Designing a nanobody against a trypanosomatid serine protease

The target is a serine protease from Trypanosomatidae: MRTHGLAVVPSIVQPSPFLIRAICALYWKDTFLGSCVAIAPSIVVTAGHHYNAVRDDVGDFSVLTRPGHWAAVEYASKDSTYDVVVFWLCEEVTTHTSLRGYLPAVGAQVATVWLSPKPPHDAIVSPGVVIESEAERCVARGTVSMTGSSGAPVVDVFGEHIVGLHLTSNTRDGSRVSGFIPSRKLVSLFAEMWVEHARVLSSA

The starting nanobody, numbered sequentially along its chain, is: QVQLVETGGGLVQPGGSLRLSCTASGFISYLGFRTWYRQAPGKQRELVAVINVDIDHTNYTDSVRGRFTISRDNTKNMVYLQMNSLKPEDTAVYYCNVFLSKSWGQGTQVTVSS

Structure prediction before any mutation:
Amino acid sequence: MRTHGLAVVPSIVQPSPFLIRAICALYWKDTFLGSCVAIAPSIVVTAGHHYNAVRDDVGDFSVLTRPGHWAAVEYASKDSTYDVVVFWLCEEVTTHTSLRGYLPAVGAQVATVWLSPKPPHDAIVSPGVVIESEAERCVARGTVSMTGSSGAPVVDVFGEHIVGLHLTSNTRDGSRVSGFIPSRKLVSLFAEMWVEHARVLSSA
Amino acid sequence: QVQLVETGGGLVQPGGSLRLSCTASGFISYLGFRTWYRQAPGKQRELVAVINVDIDHTNYTDSVRGRFTISRDNTKNMVYLQMNSLKPEDTAVYYCNVFLSKSWGQGTQVTVSS
């Protein structure tokens, strides 16, 4: 990262070990797609653009957990407006984190914690600062846009809370900016998806 | 292990109202969702309502939307289900739960009959 005078964001965010262990590698067949977050024992969330509901077979997706355990996906619920997909897994993963309804303030120091594309998919911490904060979308300056970062959690500066999910990257005024959905909105989307999933289970 | 206690069920006439209460105690490690489910005889348990404790976001299945209201009292760690305009098809044992818990309480029977 190149500095821009006094705008350097400290790179010493240390995410909680529990948060890091909840980050999984998303695969389509043998192809790594990016990062996802286990938010419950059998549920992961990631960027919606990893999954095309018309073309893709949900059974071709799987996640690789930090301890090296594979779990296949059995059901997907996608919201294309907000670019979010939730995957229900065929089996429980042992590493997950809780998702709380956060909306980070402008000026908050954050970091995207994402997986390197190359096995063993080391966790990479990319610091940034929130410059826009709206109920449905936030923007941070300085967080990275690399292969594997879409679907990664955005965490607070102390590494204790997921405040959002990294979705997009752009350039603004010569600086990299990242678009993320705040976890407050992500929680409300999940509530809708959970009702839909429960309805499907009831009709089977 | 989470422990769940449901109360407030009973026998009511069609069009009547009931308010169910739920206490949850023990370890809760997942998302801040609280739920109500119901199970009619011979049917599988189905989700009825959900609330998120962080943002007060609620959702309902279509069959109860507009008639049932889920709410909570954080100071008492209580969740409620206000059921209005009750119909015979609402007859079931009602269960509360927390997100993805495999533990269930005994439930509370709601019977809507003339």

All structures and effects on binding described here come from computational prediction, not from laboratory measurement.

Trial 1 takes the starting design as the reference and replaces F with L at binder position 33 in CDR1, where the ring lies against target helix residues V187, F190, A191 and W194. Predicted affinity is lower. The variant has no reliable pose, so its contacts are unknown. In these surroundings, the smaller leucine may cover the hydrophobic patch less fully.

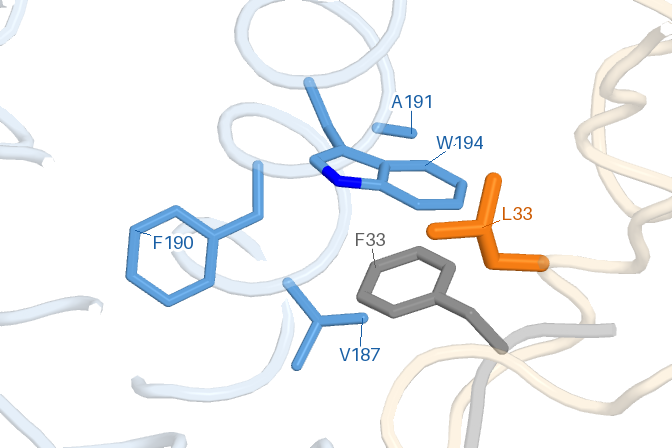
F to L at position 33 with target V187, F190, A191 and W194, showing the old side chain in gray, the new one in orange and target residues in blue. The close-ups each come from a single predicted structure, whose polar contacts are dashed; the text follows the consensus of the predictions, so the two can differ.

Trial 2 changes F to P at position 99 in CDR3, which rests on target A40, F190 and W194. The variant is predicted to bind more weakly, and its placement is uncertain. Proline removes an aromatic ring and restricts the backbone, either of which could be costly on its own.

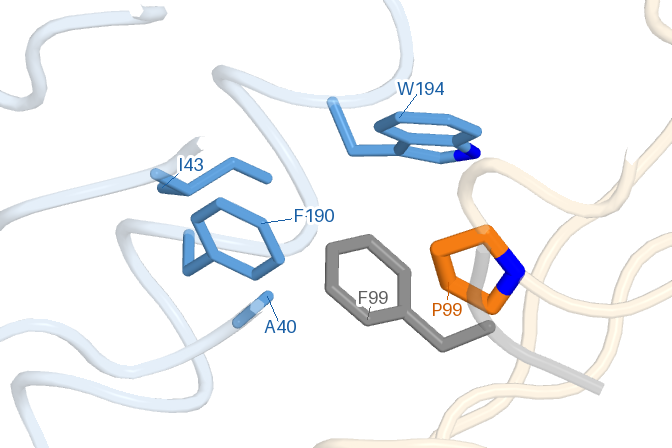
F to P at position 99 with target A40, I43, F190 and W194.

Trial 3 replaces N with G at position 52 in CDR2, a residue touching target V187. This is a poorer predicted binder, without a dependable pose. Having no side chain, glycine may leave the loop too flexible.

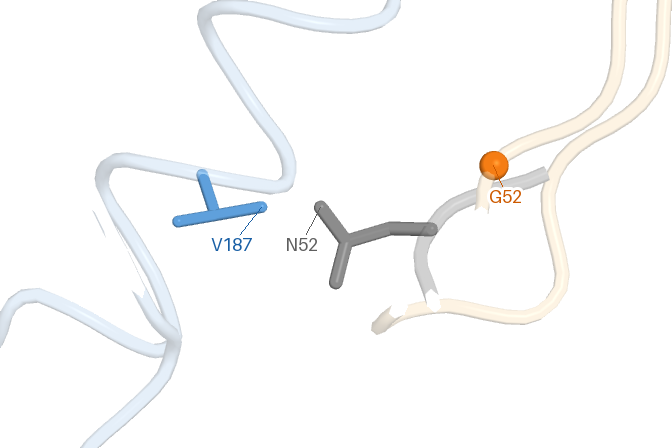
N to G at position 52 with target V187.

In trial 4 the replacement is D to W at position 54 in CDR2, where the aspartate forms a salt bridge with target loop residue R100. The design is predicted to bind worse. No clear pose emerges, but a bulky, neutral indole cannot preserve the charge pair.

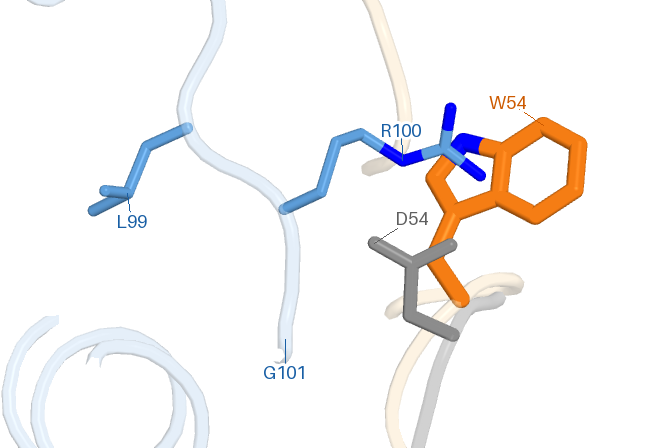
D to W at position 54, laid onto the earlier design's pose, with target L99, R100 and G101.

Trial 5 changes I to T at position 55, a CDR2 residue nestled against target G101, R184 and V187. Predicted affinity falls, and the complex is poorly defined. Threonine keeps the branched shape but offers less nonpolar surface, which this version of the loop may need.

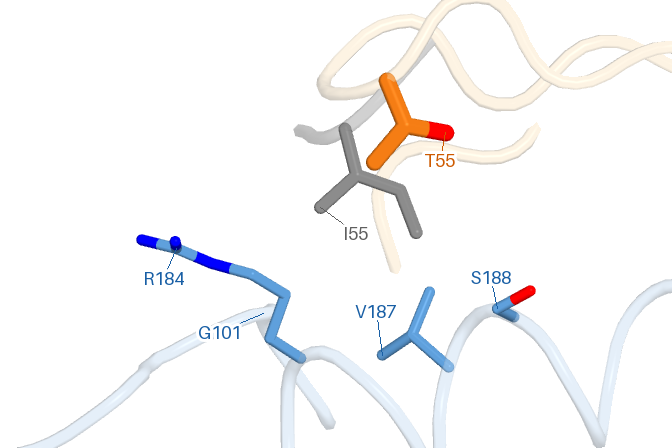
I to T at position 55 with target G101, R184, V187 and S188.

Trial 6 combines S to H at position 29, L to I at 31, V to S at 50 and F to L at 99. On the target, the old residues respectively graze S98, touch L99, touch W194, and contact A40, F190 and W194. The combination is predicted to bind more weakly and has no trustworthy pose. Reduced hydrophobic cover of W194 is a possible cause, though no single replacement can be blamed.

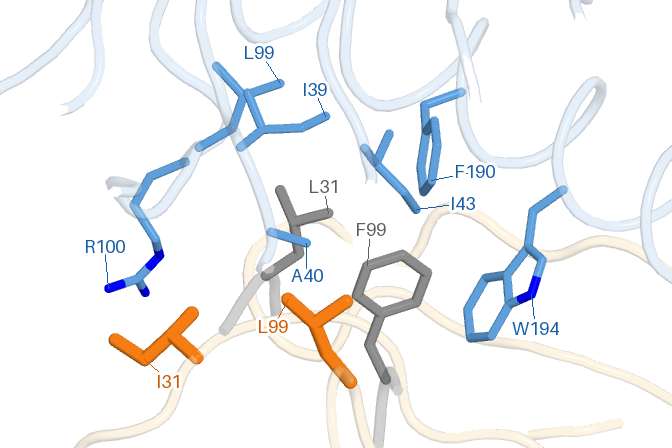
F to L at position 99 and L to I at 31, laid onto the earlier design's pose, with target residues including A40, L99, F190 and W194.

Trial 7 makes the replacements G to R at position 32, F to L at 33, F to L at 99 and L to I at 100. Binder G32 has no stable contact, both phenylalanines meet target F190 and W194, and L100 brushes target A40 and P41. Predicted affinity is lower, with the pose unresolved. Losing both rings may matter, as may putting a long, charged side chain in place of glycine.

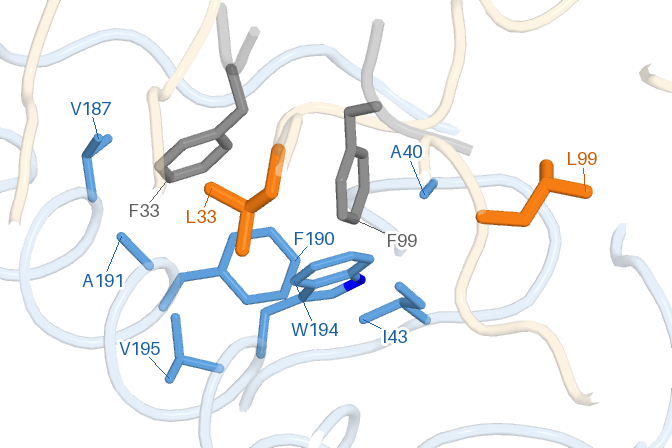
F to L at positions 33 and 99 with target residues including V187, F190, A191 and W194.

Trial 8 replaces N with D at position 59 in CDR2, which hydrogen bonds to target E192 and lies against V195. The result is a poorer predicted binder that cannot be placed reliably. Aspartate lacks the amide's hydrogen bond donor and probably repels the glutamate.

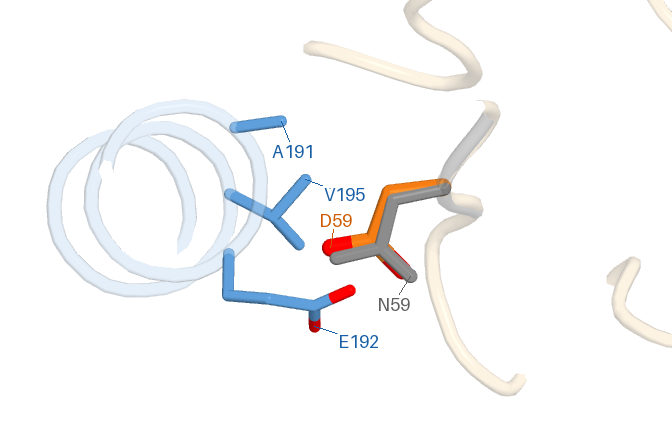
N to D at position 59, laid onto the earlier design's pose, with target A191, E192 and V195.

Trial 9 changes D to N at position 54, the salt bridge partner of target R100. It is predicted to bind worse, and its pose is uncertain. Because asparagine is nearly the same size, the comparison suggests that the negative charge matters.

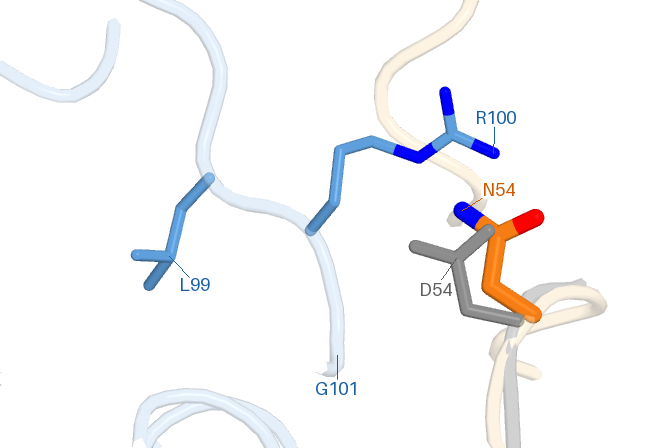
D to N at position 54, laid onto the earlier design's pose, with target L99, R100 and G101.

Trial 10 replaces Y with I at position 30 in CDR1, whose ring leans on target loop residues P41 and H96. Weaker binding is predicted, with no settled pose. A flat aromatic ring plausibly suits proline and histidine better than a short, branched chain does.

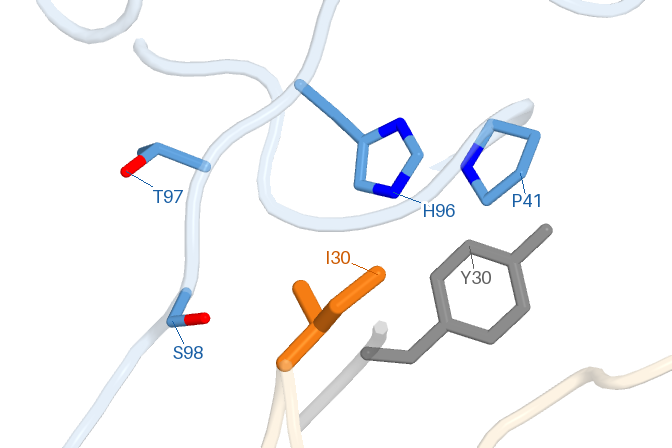
Y to I at position 30 with target P41, H96, T97 and S98.

Trial 11 changes N to S at position 52, next to target V187. The design is predicted to bind far more tightly and becomes the reference. Serine only grazes V187, while binder Y30 loses its packing on target P41 and binder L31 its packing on L99, so these contacts do not explain the gain. Since glycine fared worse, a small side chain may let the loop settle without making it too flexible.

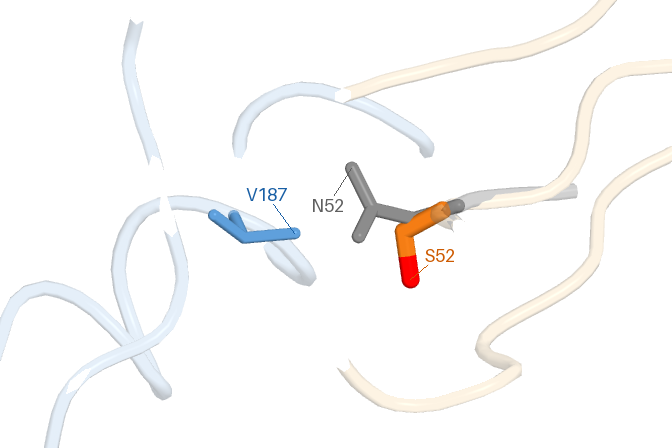
N to S at position 52 with target V187.

Trial 12 tests D to N at position 54 in this reference, where the aspartate lies against target R100 and G101 and hydrogen bonds to the G101 backbone. Predicted affinity is far lower, and no reliable pose is found. The carboxylate is probably a better acceptor than the amide, and it also complements the nearby arginine.

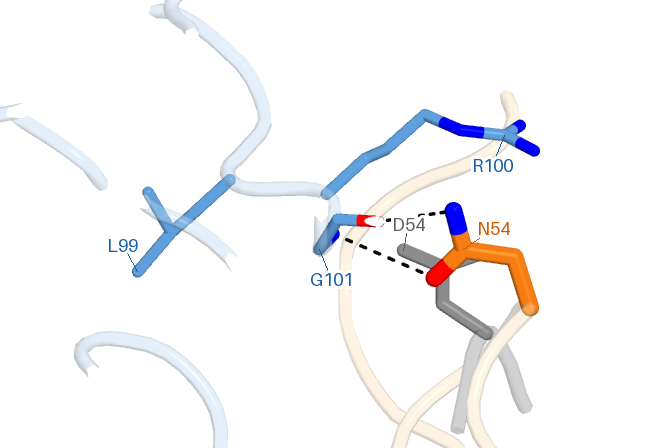
D to N at position 54 with target L99, R100 and G101.

Trial 13 replaces D with H at position 54, against the same target R100 and G101. This is a far poorer predicted binder, also of uncertain placement. Tryptophan, asparagine and histidine all lack a negative charge, which seems the simplest common explanation.

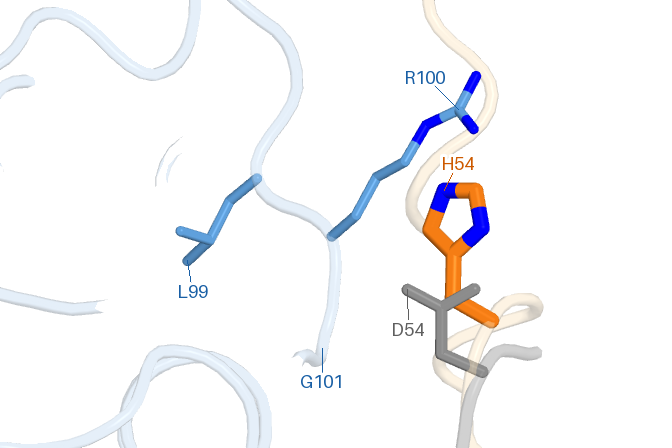
D to H at position 54 with target L99, R100 and G101.

Trial 14 combines I to T at position 28, G to N at 32 and F to P at 99. Binder I28 has no steady contact, G32 brushes target L99, and F99 sits on target A40, F190 and W194. The variant is predicted to bind worse. T28 stays free, N32 grazes target R100, and P99 keeps only W194. Binder Y30 gains target P41 and L31 gains I39 and A40, but binder F33, T35 and V50 all lose W194. Uncovering that tryptophan may outweigh the gains.

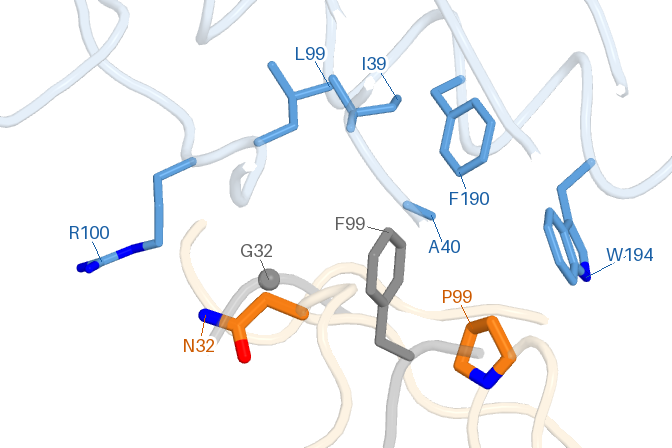
F to P at position 99 and G to N at 32 with target residues including A40, L99, R100 and W194.

Trial 15 makes the replacements S to E at position 29, Y to N at 30, V to G at 50 and L to F at 100. Binder S29 has no lasting contact, Y30 grazes target S98, V50 rests on W194, and L100 lightly touches A40, I43 and W194. Predicted affinity is much lower, and the pose is undetermined. Lost packing at 30 or 50, or crowding at 100, could contribute, but the effects cannot be separated.

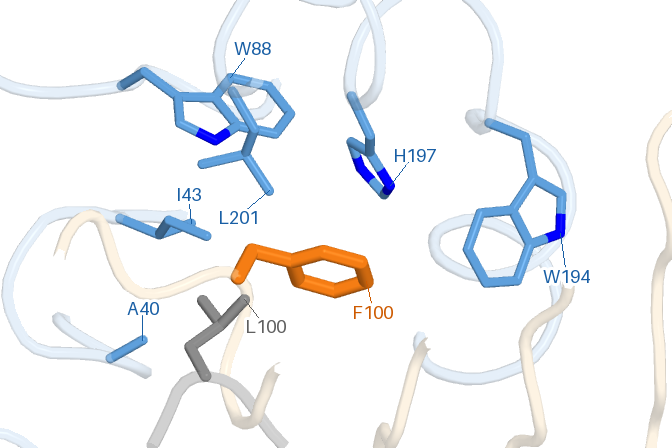
L to F at position 100 with target residues including A40, I43 and W194.

Trial 16 changes F to G at position 33, which contacts target V187, F190, A191 and W194. The design is predicted to bind far more weakly, with no credible pose. Removing the whole side chain probably leaves a hole over the hydrophobic face of the helix.

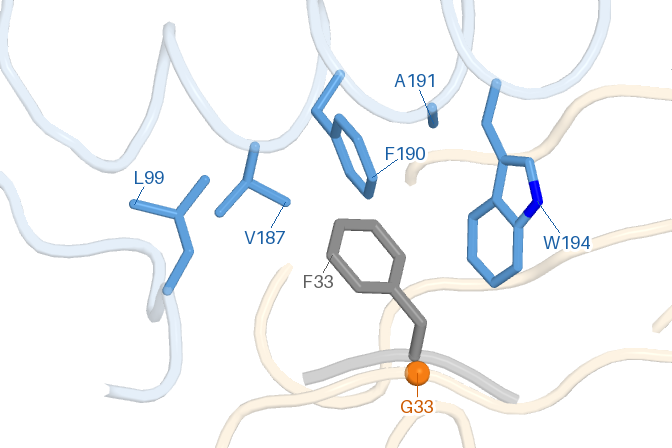
F to G at position 33, laid onto the earlier design's pose, with target L99, V187, F190, A191 and W194.

Trial 17 combines I to T at position 28, G to N at 32 and D to G at 56. Of the old residues, only G32 meets the target, brushing L99. Predicted affinity is higher, and all three replacements enter the reference. N32 hydrogen bonds to the backbone of target L99, while T28 and G56 make no steady contact. Binder H57 gains a hydrogen bond to target S188, and D54 loses its packing on R100. The new bonds may explain the gain, but no replacement is isolated. Trial 14 shares the first two, so keeping F99, adding G56 or both account for the difference.

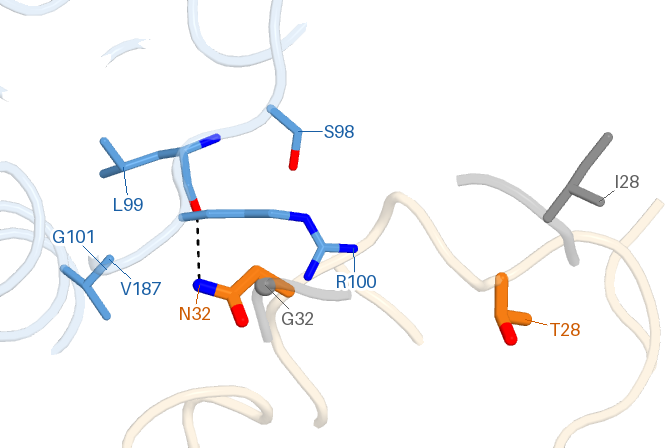
G to N at position 32 and I to T at 28 with target residues including L99, R100 and V187.

Trial 18 makes the replacements F to L at position 33, R to M at 34, I to T at 55 and F to P at 99. Binder F33 touches target V187, F190 and W194, R34 has no steady contact, I55 touches R184 and V187, and F99 touches A40, F190 and W194. The design is predicted to bind better and becomes the reference. L33 covers target F190, A191 and W194, M34 stays free, T55 lies against R184 and hydrogen bonds to S188, and P99 retains W194. Binder Y30 gains target A40, P41 and H96, while binder T35 and V50 lose W194 and H57 loses its bond to S188. Three of these replacements each lowered predicted affinity in the starting design, so their effects appear to depend on their neighbors. The smaller side chains may together allow a different fit, though none can take the credit alone.

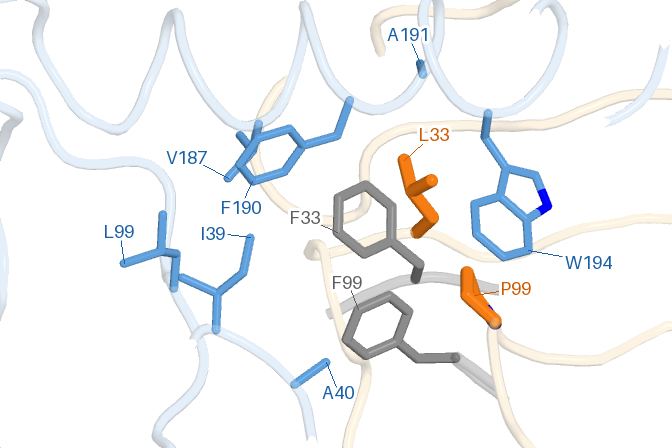
F to L at position 33 and F to P at 99 with target residues including A40, F190, A191 and W194.

The best design carries the replacements from trials 11, 17 and 18. It has a confidently modelled interface and is predicted to bind far more tightly than the start: QVQLVETGGGLVQPGGSLRLSCTASGFTSYLNLMTWYRQAPGKQRELVAVISVDTGHTNYTDSVRGRFTISRDNTKNMVYLQMNSLKPEDTAVYYCNVPLSKSWGQGTQVTVSS

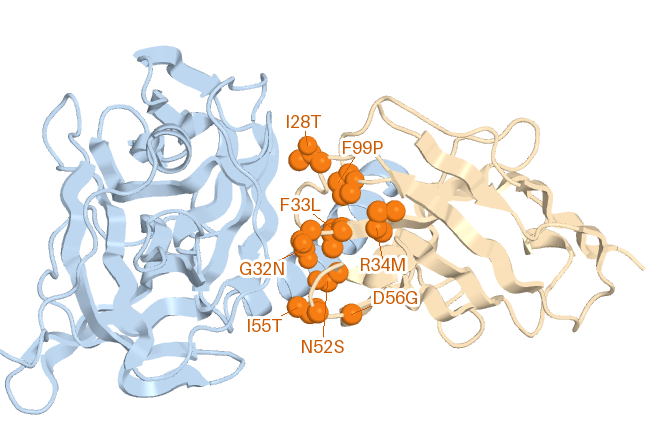
The final complex, with the target in pale blue, the binder in pale orange and side chains that differ from the start as orange spheres.

The predictions favor hydrophobic cover of the target helix around F190, A191, W194 and V195, supplied by binder L31, L33, L47, V50 and P99, with Y37 hydrogen bonding to W194. Leucine at 33 and proline at 99 are favored only in the final combination, and glycine at 33 is strongly disfavored. Beside this patch, the modelled interface uses an aromatic residue at binder position 30 against target P41 and H96.

Around that core, the predictions favor matched polar groups: aspartate at binder position 54 for target R100 and G101, threonine at 55 for S188 in the final setting, H57 and N59 for E192, and K102 for E92. At position 52 they favor serine over both asparagine and glycine. They argue against removing the charge at 54, placing an acid at 59, and trimming hydrophobic side chains without compensating contacts nearby.